The starting design is a nanobody set against a largely helical patch of a hemerythrin-like domain-containing protein from Bacteroidota. Every structure and binding effect described here comes from prediction rather than measurement.

Target sequence: MENQTYNIATLHKEIVEWKELVLLVRDEIAIFEHQLGELLSSPQEMDVMQFAQHFESQFIRHKEVSDELFHDLKIADHNLKVILERNPEMESVEGLDHEELRDRVQTYEKLFNELKGNYRHFLAAALS

Starting nanobody: EVQLVESGGGLVQAGGSLRLSCVASGITVSDHGMAWYRQPPGNERDWVATIYRSLIMYADSVKGRFTVSRDNAKNTLYLQMNSLEPEDTATYYCWDYKEQIWGQGTLVTVSS

Here is the predicted structure of the unmutated complex.
Amino acid sequence: MENQTYNIATLHKEIVEWKELVLLVRDEIAIFEHQLGELLSSPQEMDVMQFAQHFESQFIRHKEVSDELFHDLKIADHNLKVILERNPEMESVEGLDHEELRDRVQTYEKLFNELKGNYRHFLAAALS
Amino acid sequence: EVQLVESGGGLVQAGGSLRLSCVASGITVSDHGMAWYRQPPGNERDWVATIYRSLIMYADSVKGRFTVSRDNAKNTLYLQMNSLEPEDTATYYCWDYKEQIWGQGTLVTVSS
């Protein structure tokens, strides 16, 4: 059984931090999309064009995952707020769903860092 | 004329290893984006790995098991395949993104 008791302040702090992470990732993706637009404003070899299309598609998909995750984080934040409204003196809750959410955020961050690394290698290759 | 010639395929037991080669002529491998694709029997070609200078990418199904590399002196692209599984059975092709050409393929059969 992985039902654990969690400190409510800790849960809230983590959810806030995870929402900030998703917003930062979204901002970085917007920067990357702008960089791709600048690169493609001049003629490019076929391999650069195909790689650029790949990254554009990956950024679109990652933004979709970001929006889904952010939505679920908002729901988790709301649910915690409801619990506190009903039980103002409560300091701890059981939260199996929180562990699953933490795992999703960790995977999300790992996959974004991989995408970012690959993209940076692509830019270095394309500009050289 | 640009040519890509794959070799190194064969029959291997599950858990085994093979290294595939793609010898290029008419191009300089280090100057081009190159890839490995595979076509399982009765299926479409699936992307396996890409190398373009420092950019290296793998399909999720092969990450940690396959390694793409090249030897510029031999003008050759490699695919090192470890921990092979029956689902890795396919004809493997190399691909040049710039020239938009395929090699003839080399068959890999992984038996259980």

Numbering runs sequentially along each chain, not by an antibody scheme. The binder's CDR2 supplies much of the contact: Thr50, Tyr52, Arg53, Ser54, Leu55 and Met57 spread across the target's Phe51 and its stretch from Asn118 to Ser128. From CDR3, Tyr97 rests on target Asp47 and Phe51, and Gln100 hydrogen-bonds to target Gln50. The backbone of CDR1's Gly33 hydrogen-bonds to target Asp47, and framework Lys63 forms a salt bridge with target Glu114. This design is the first baseline, the best so far, against which a variant is judged.

What happens with Y52D, in CDR2, where the binder's tyrosine lies against target Phe51 and Ala125? The edit is predicted to be deleterious. The variant cannot be placed on the target with confidence, so its contacts are unknown. A short, charged side chain is probably a poor partner for these nonpolar residues.

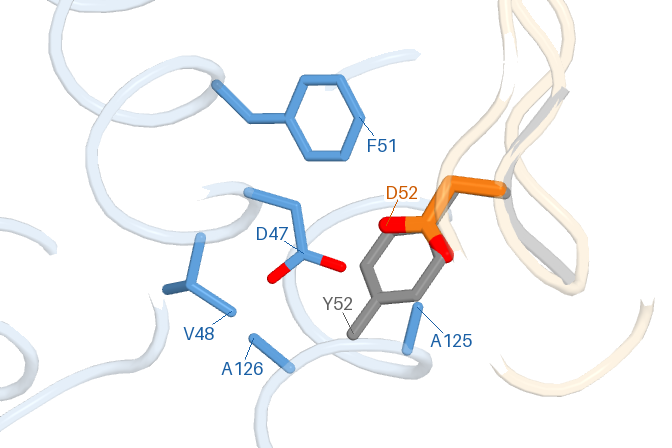
Y52D overlaid on the baseline pose near target Phe51 and Ala125, with the old side chain gray, the new one orange and target residues blue. Here and below, any dashes link polar atoms that lie close in one sampled model; the text goes by what most predictions agree on, which may be fewer bonds.

And Y52G, which removes the side chain that meets target Phe51 and Ala125? This variant is less likely to bind, by the model, and has no reliable placement. Glycine brings no charge, which suggests that losing the ring is costly in itself, though a looser loop could contribute.

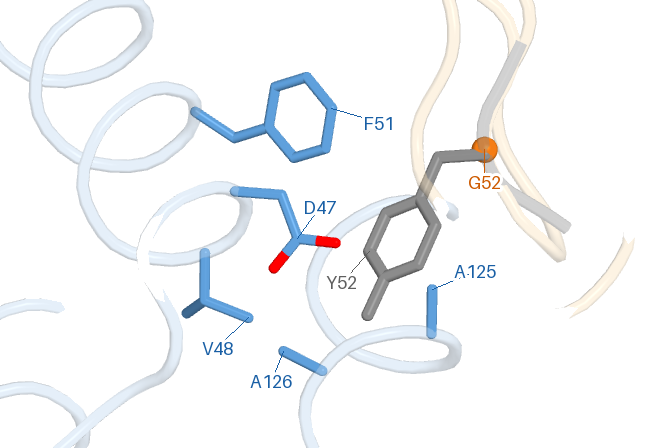
Y52G overlaid on the baseline pose, with target Val48, Phe51 and Ala125.

How does M57E fare, putting an acid where the CDR2 methionine leans on target Asn118? It is predicted to be deleterious, and the model settles on no convincing complex. Glutamate can hydrogen-bond to asparagine, but shielding its charge from water may cost more than such a bond returns.

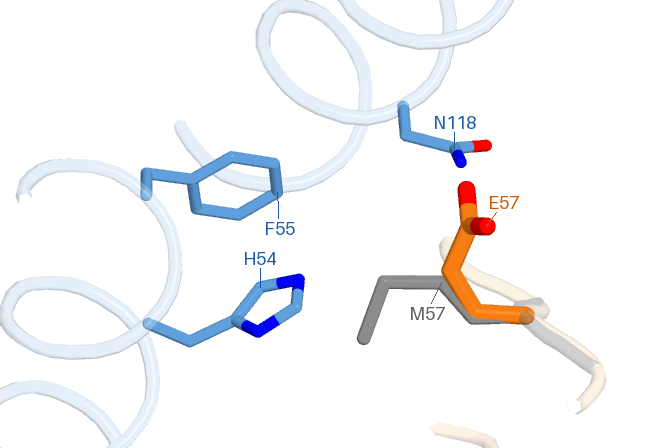
M57E overlaid on the baseline pose, with target His54, Phe55 and Asn118.

The binder's Leu55, also in CDR2, nestles against target Asn118, His121 and Phe122, so what does L55W do? By the model, binding becomes less likely. The variant's position is uncertain; tryptophan offers more nonpolar surface, but its rigid double ring may not fit where leucine does.

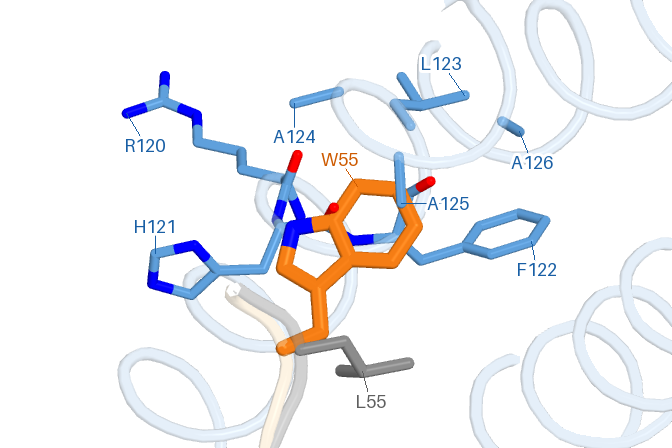
L55W overlaid on the baseline pose, with target residues Arg120 to Ala126.

What about Y52R, a long, positive side chain in place of the ring touching target Phe51 and Ala125? The prediction is that it is deleterious. No dependable arrangement emerges. Although target Asp47 is nearby, arginine apparently cannot substitute for a flat ring on this nonpolar patch.

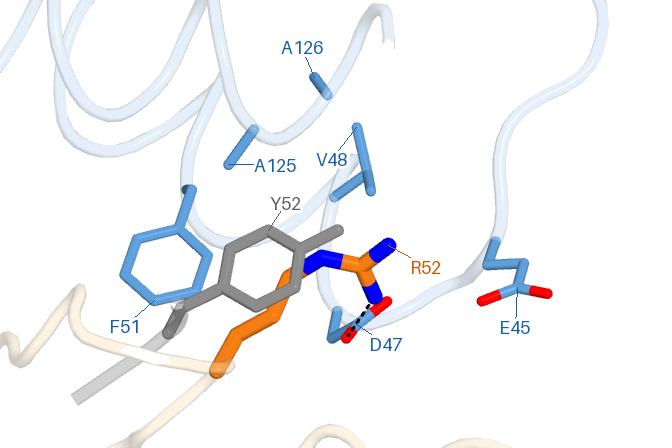
Y52R, with target Glu45, Asp47, Val48, Phe51 and Ala125.

What follows from I56S, at a CDR2 isoleucine that only grazes target Asn118? The variant is less likely to bind, by the model, and is not docked with confidence. So faint a contact does not explain the result; isoleucine may help support the loop's shape.

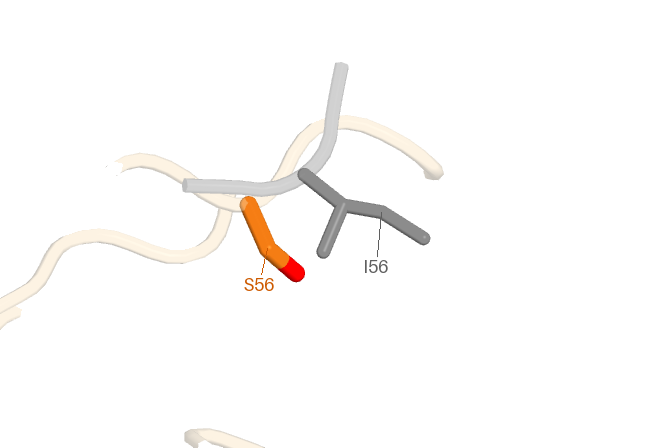
I56S, with no target residue close enough to be drawn.

The binder's Arg53 touches target Ala125 and hydrogen-bonds to Ser128, so how does R53Y compare? This CDR2 edit is predicted to be deleterious, leaving the binding geometry unresolved. Tyrosine can donate a hydrogen bond, but it lacks the flexibility and positive charge that may suit this spot at the end of the target chain.

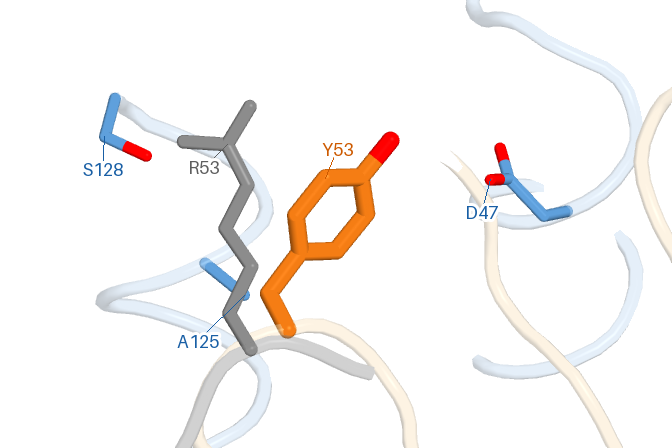
R53Y overlaid on the baseline pose, with target Asp47, Ala125 and Ser128.

What does L55Y make of the leucine's place against target Asn118, His121 and Phe122? The model finds this variant less likely to bind and offers no trustworthy structure for the complex. As with tryptophan, an aromatic ring may be the wrong shape for the space.

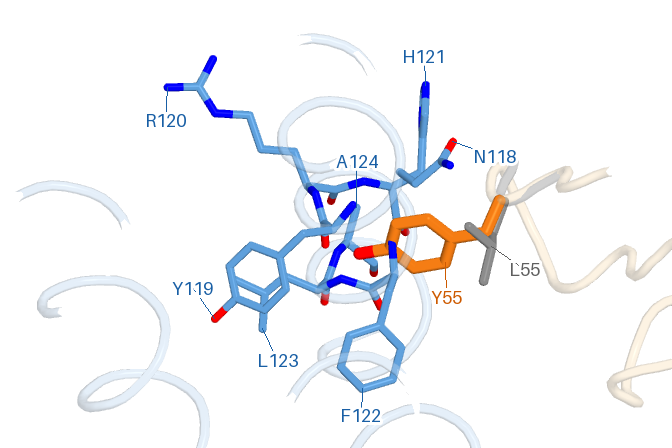
L55Y overlaid on the baseline pose, with target residues Asn118 to Ala124.

How about S54I, where the CDR2 serine sits against target His121 and hydrogen-bonds to it? The edit is predicted to be deleterious, and where the variant would sit is unclear. Isoleucine has no hydroxyl to offer the histidine, and its branched bulk may crowd the turn.

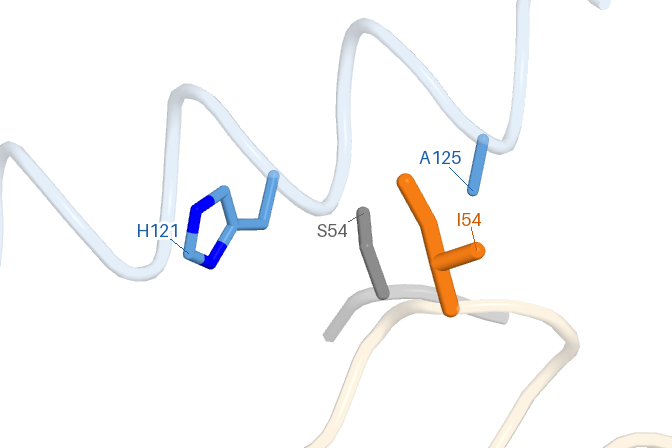
S54I, with target His121 and Ala125.

In CDR3, the binder's Lys98 just brushes target Glu45 and Asp47, so what comes of K98F? Binding is less likely, by the model, with no firm placement. Phenylalanine removes a positive charge beside acidic residues, probably giving up an attraction that acts even without close contact.

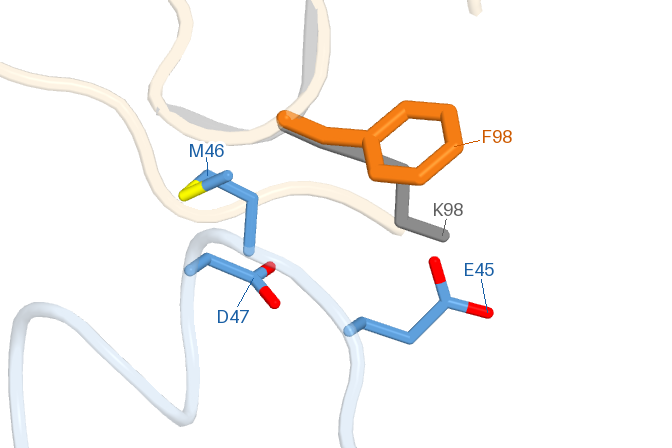
K98F overlaid on the baseline pose, with target Glu45, Met46 and Asp47.

And what comes of K98R, at the same lysine on the fringe of target Glu45 and Asp47? This variant is much more likely to bind, by the model, and becomes the baseline. Arg98 lies against both acids and forms a salt bridge with Asp47. Elsewhere, the binder's Tyr52 gains contact with target Val48 and Phe122, and Leu55 with target Phe55. Arginine's longer reach and broad charged tip probably engage the acid better, and that anchor may seat CDR2 more closely.

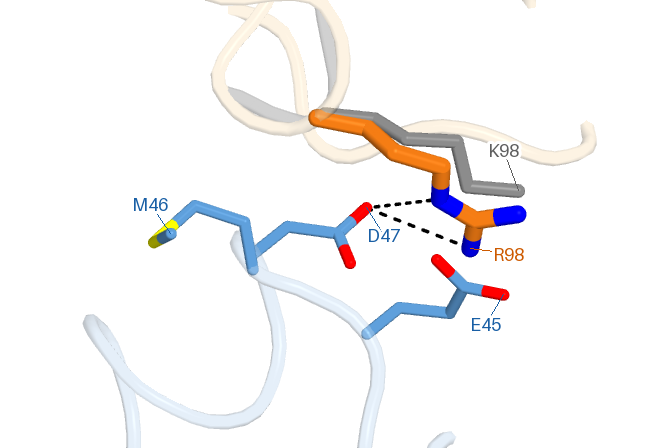
K98R, with target Glu45, Met46 and Asp47.

With Arg98 carried forward, what does Y52I do, now that the tyrosine meets target Val48, Phe51, Phe122 and Ala125? It is predicted to be strongly deleterious, and no credible complex results. Isoleucine is hydrophobic, so that property alone seems insufficient; the patch probably calls for the ring's breadth and reach.

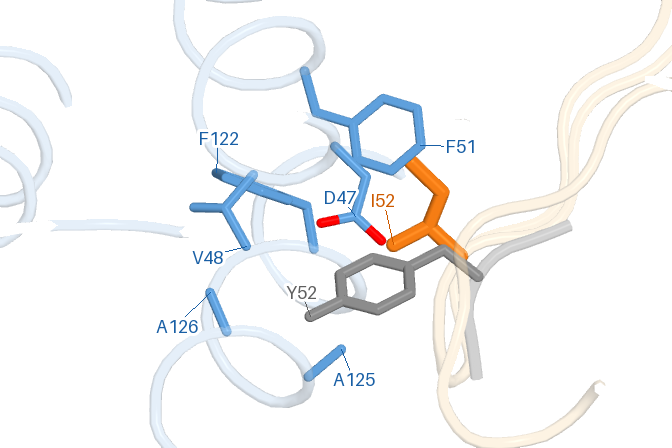
Y52I overlaid on the baseline pose, with target Val48, Phe51, Phe122 and Ala125.

How does L55W fare on this baseline, where the leucine touches target Phe55 as well as Asn118, His121 and Phe122? By the model, the variant is far less likely to bind. Its placement is again unreliable, so Arg98 does not appear to compensate for the likely misfit of so large a ring.

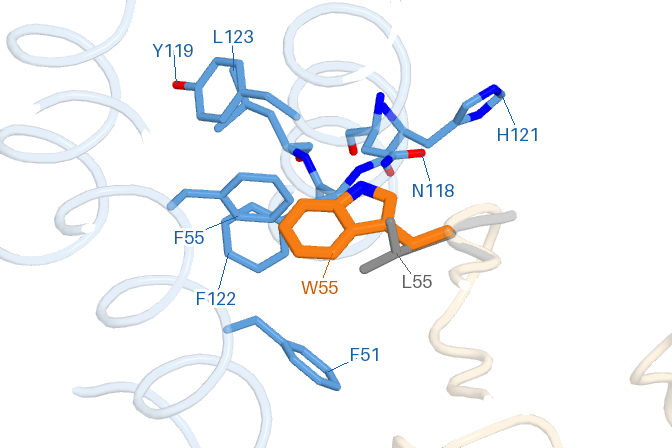
L55W overlaid on the baseline pose, with target Phe55, Asn118, His121 and Phe122.

What about R53K, exchanging one basic residue for another at the contact with target Ala125 and the hydrogen bond to Ser128? The edit is predicted to be beneficial, and it joins Arg98 in the baseline. Lys53 keeps those interactions and adds a hydrogen bond to the backbone of Ala125. Its compact amino group probably reaches the carbonyl near the helix end more easily than the broader tip of arginine or tyrosine.

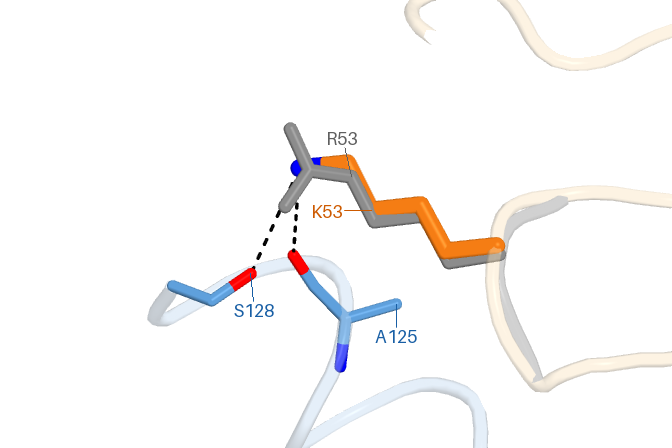
R53K, with target Ala125 and Ser128.

What is the effect of Y52N, a small amide replacing the ring among target Val48, Phe51, Phe122 and Ala125? It is predicted to be highly deleterious, and the model cannot position the variant with assurance. Like the other replacements here, asparagine lacks the aromatic face that seems to bridge these residues.

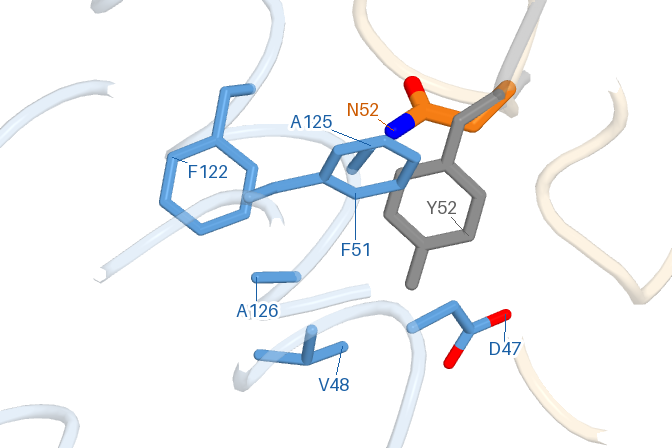
Y52N overlaid on the baseline pose, with target Val48, Phe51, Phe122 and Ala125.

Where does L55F lead, putting a purely nonpolar ring in the leucine's seat against target Phe55, Asn118, His121 and Phe122? The variant is less likely to bind, by the model. The new ring keeps those contacts and also reaches target Phe51, but the binder's Tyr52 loses target Phe122, and Ser54 loses its hydrogen bond to target His121. The extra bulk seems to gain contact at its neighbours' expense, in keeping with the tyrosine and tryptophan results.

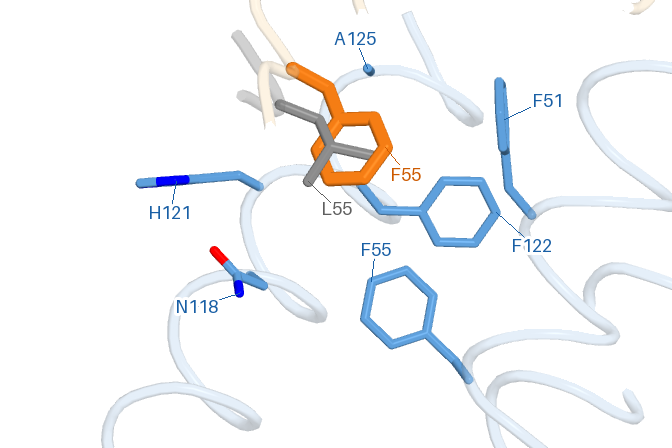
L55F, with target Phe51, Phe55, Asn118, His121 and Phe122.

The binder's Tyr97 rests on target Asp47 and Phe51, so what happens with Y97G? This CDR3 edit is predicted to be strongly deleterious, with no well-defined complex. Removing the ring probably uncovers part of Phe51, and glycine may also loosen the loop that presents Arg98.

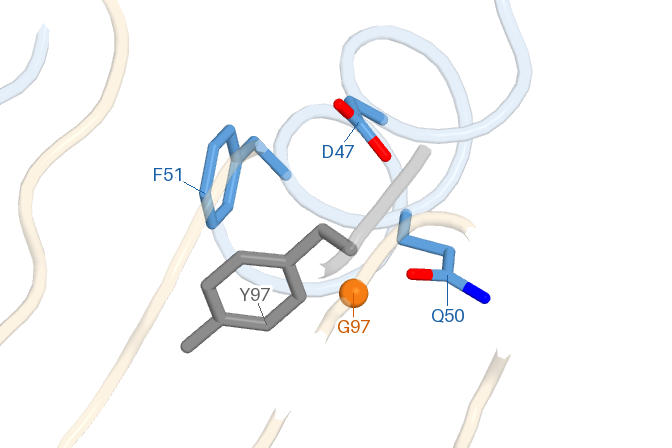
Y97G, with target Asp47, Gln50 and Phe51.

What does G33R do in CDR1, where the glycine's backbone hydrogen-bonds to target Asp47? Binding becomes much less likely, by the model, and the variant's orientation is left in doubt. Arginine could in principle pair with the acid, but where the backbone approaches this closely there may be no room for it.

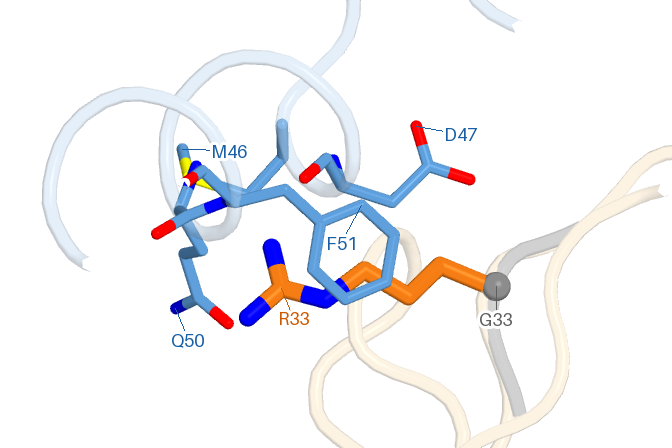
G33R overlaid on the baseline pose, with target Met46, Asp47, Gln50 and Phe51.

The best design overall carries K98R and R53K. By the model it is far more likely to bind than the starting nanobody, although its predicted interface is only moderately confident.

Final nanobody: EVQLVESGGGLVQAGGSLRLSCVASGITVSDHGMAWYRQPPGNERDWVATIYKSLIMYADSVKGRFTVSRDNAKNTLYLQMNSLEPEDTATYYCWDYREQIWGQGTLVTVSS

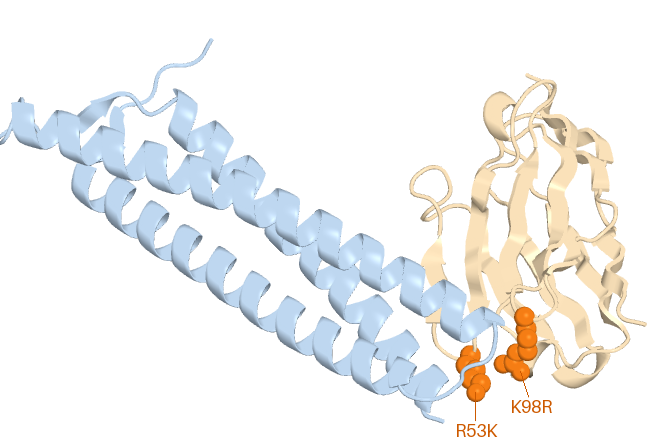
The whole final complex, with the target pale blue, the binder pale orange and the side chains changed by K98R and R53K as orange spheres.

What does this target want from a binder? Over its nonpolar patch of Val48, Phe51, Phe55, Phe122 and Ala125, the predictions favor a close fit from the binder's Tyr52, Tyr97 and Leu55: broad rings at 52 and 97, and a moderate aliphatic side chain at 55. Around that patch, they favor well-placed polar partners. Arginine at 98 pairs with target Asp47, lysine at 53 reaches target Ser128 and the Ala125 backbone, and serine at 54 meets target His121. They also favor keeping Gly33, Ile56 and Met57, though each was tested against only a single alternative. The binder's Thr50, Lys63 and Gln100 make contacts too, but their importance is untested.

The changes to avoid, on these predictions, are removing either tyrosine's ring, putting an aromatic at 53, 55 or 98, adding bulk at 33 or 54, and making 56 or 57 polar. Near this target's acids, a positive charge appears to help only where the side chain has the room and reach to use it.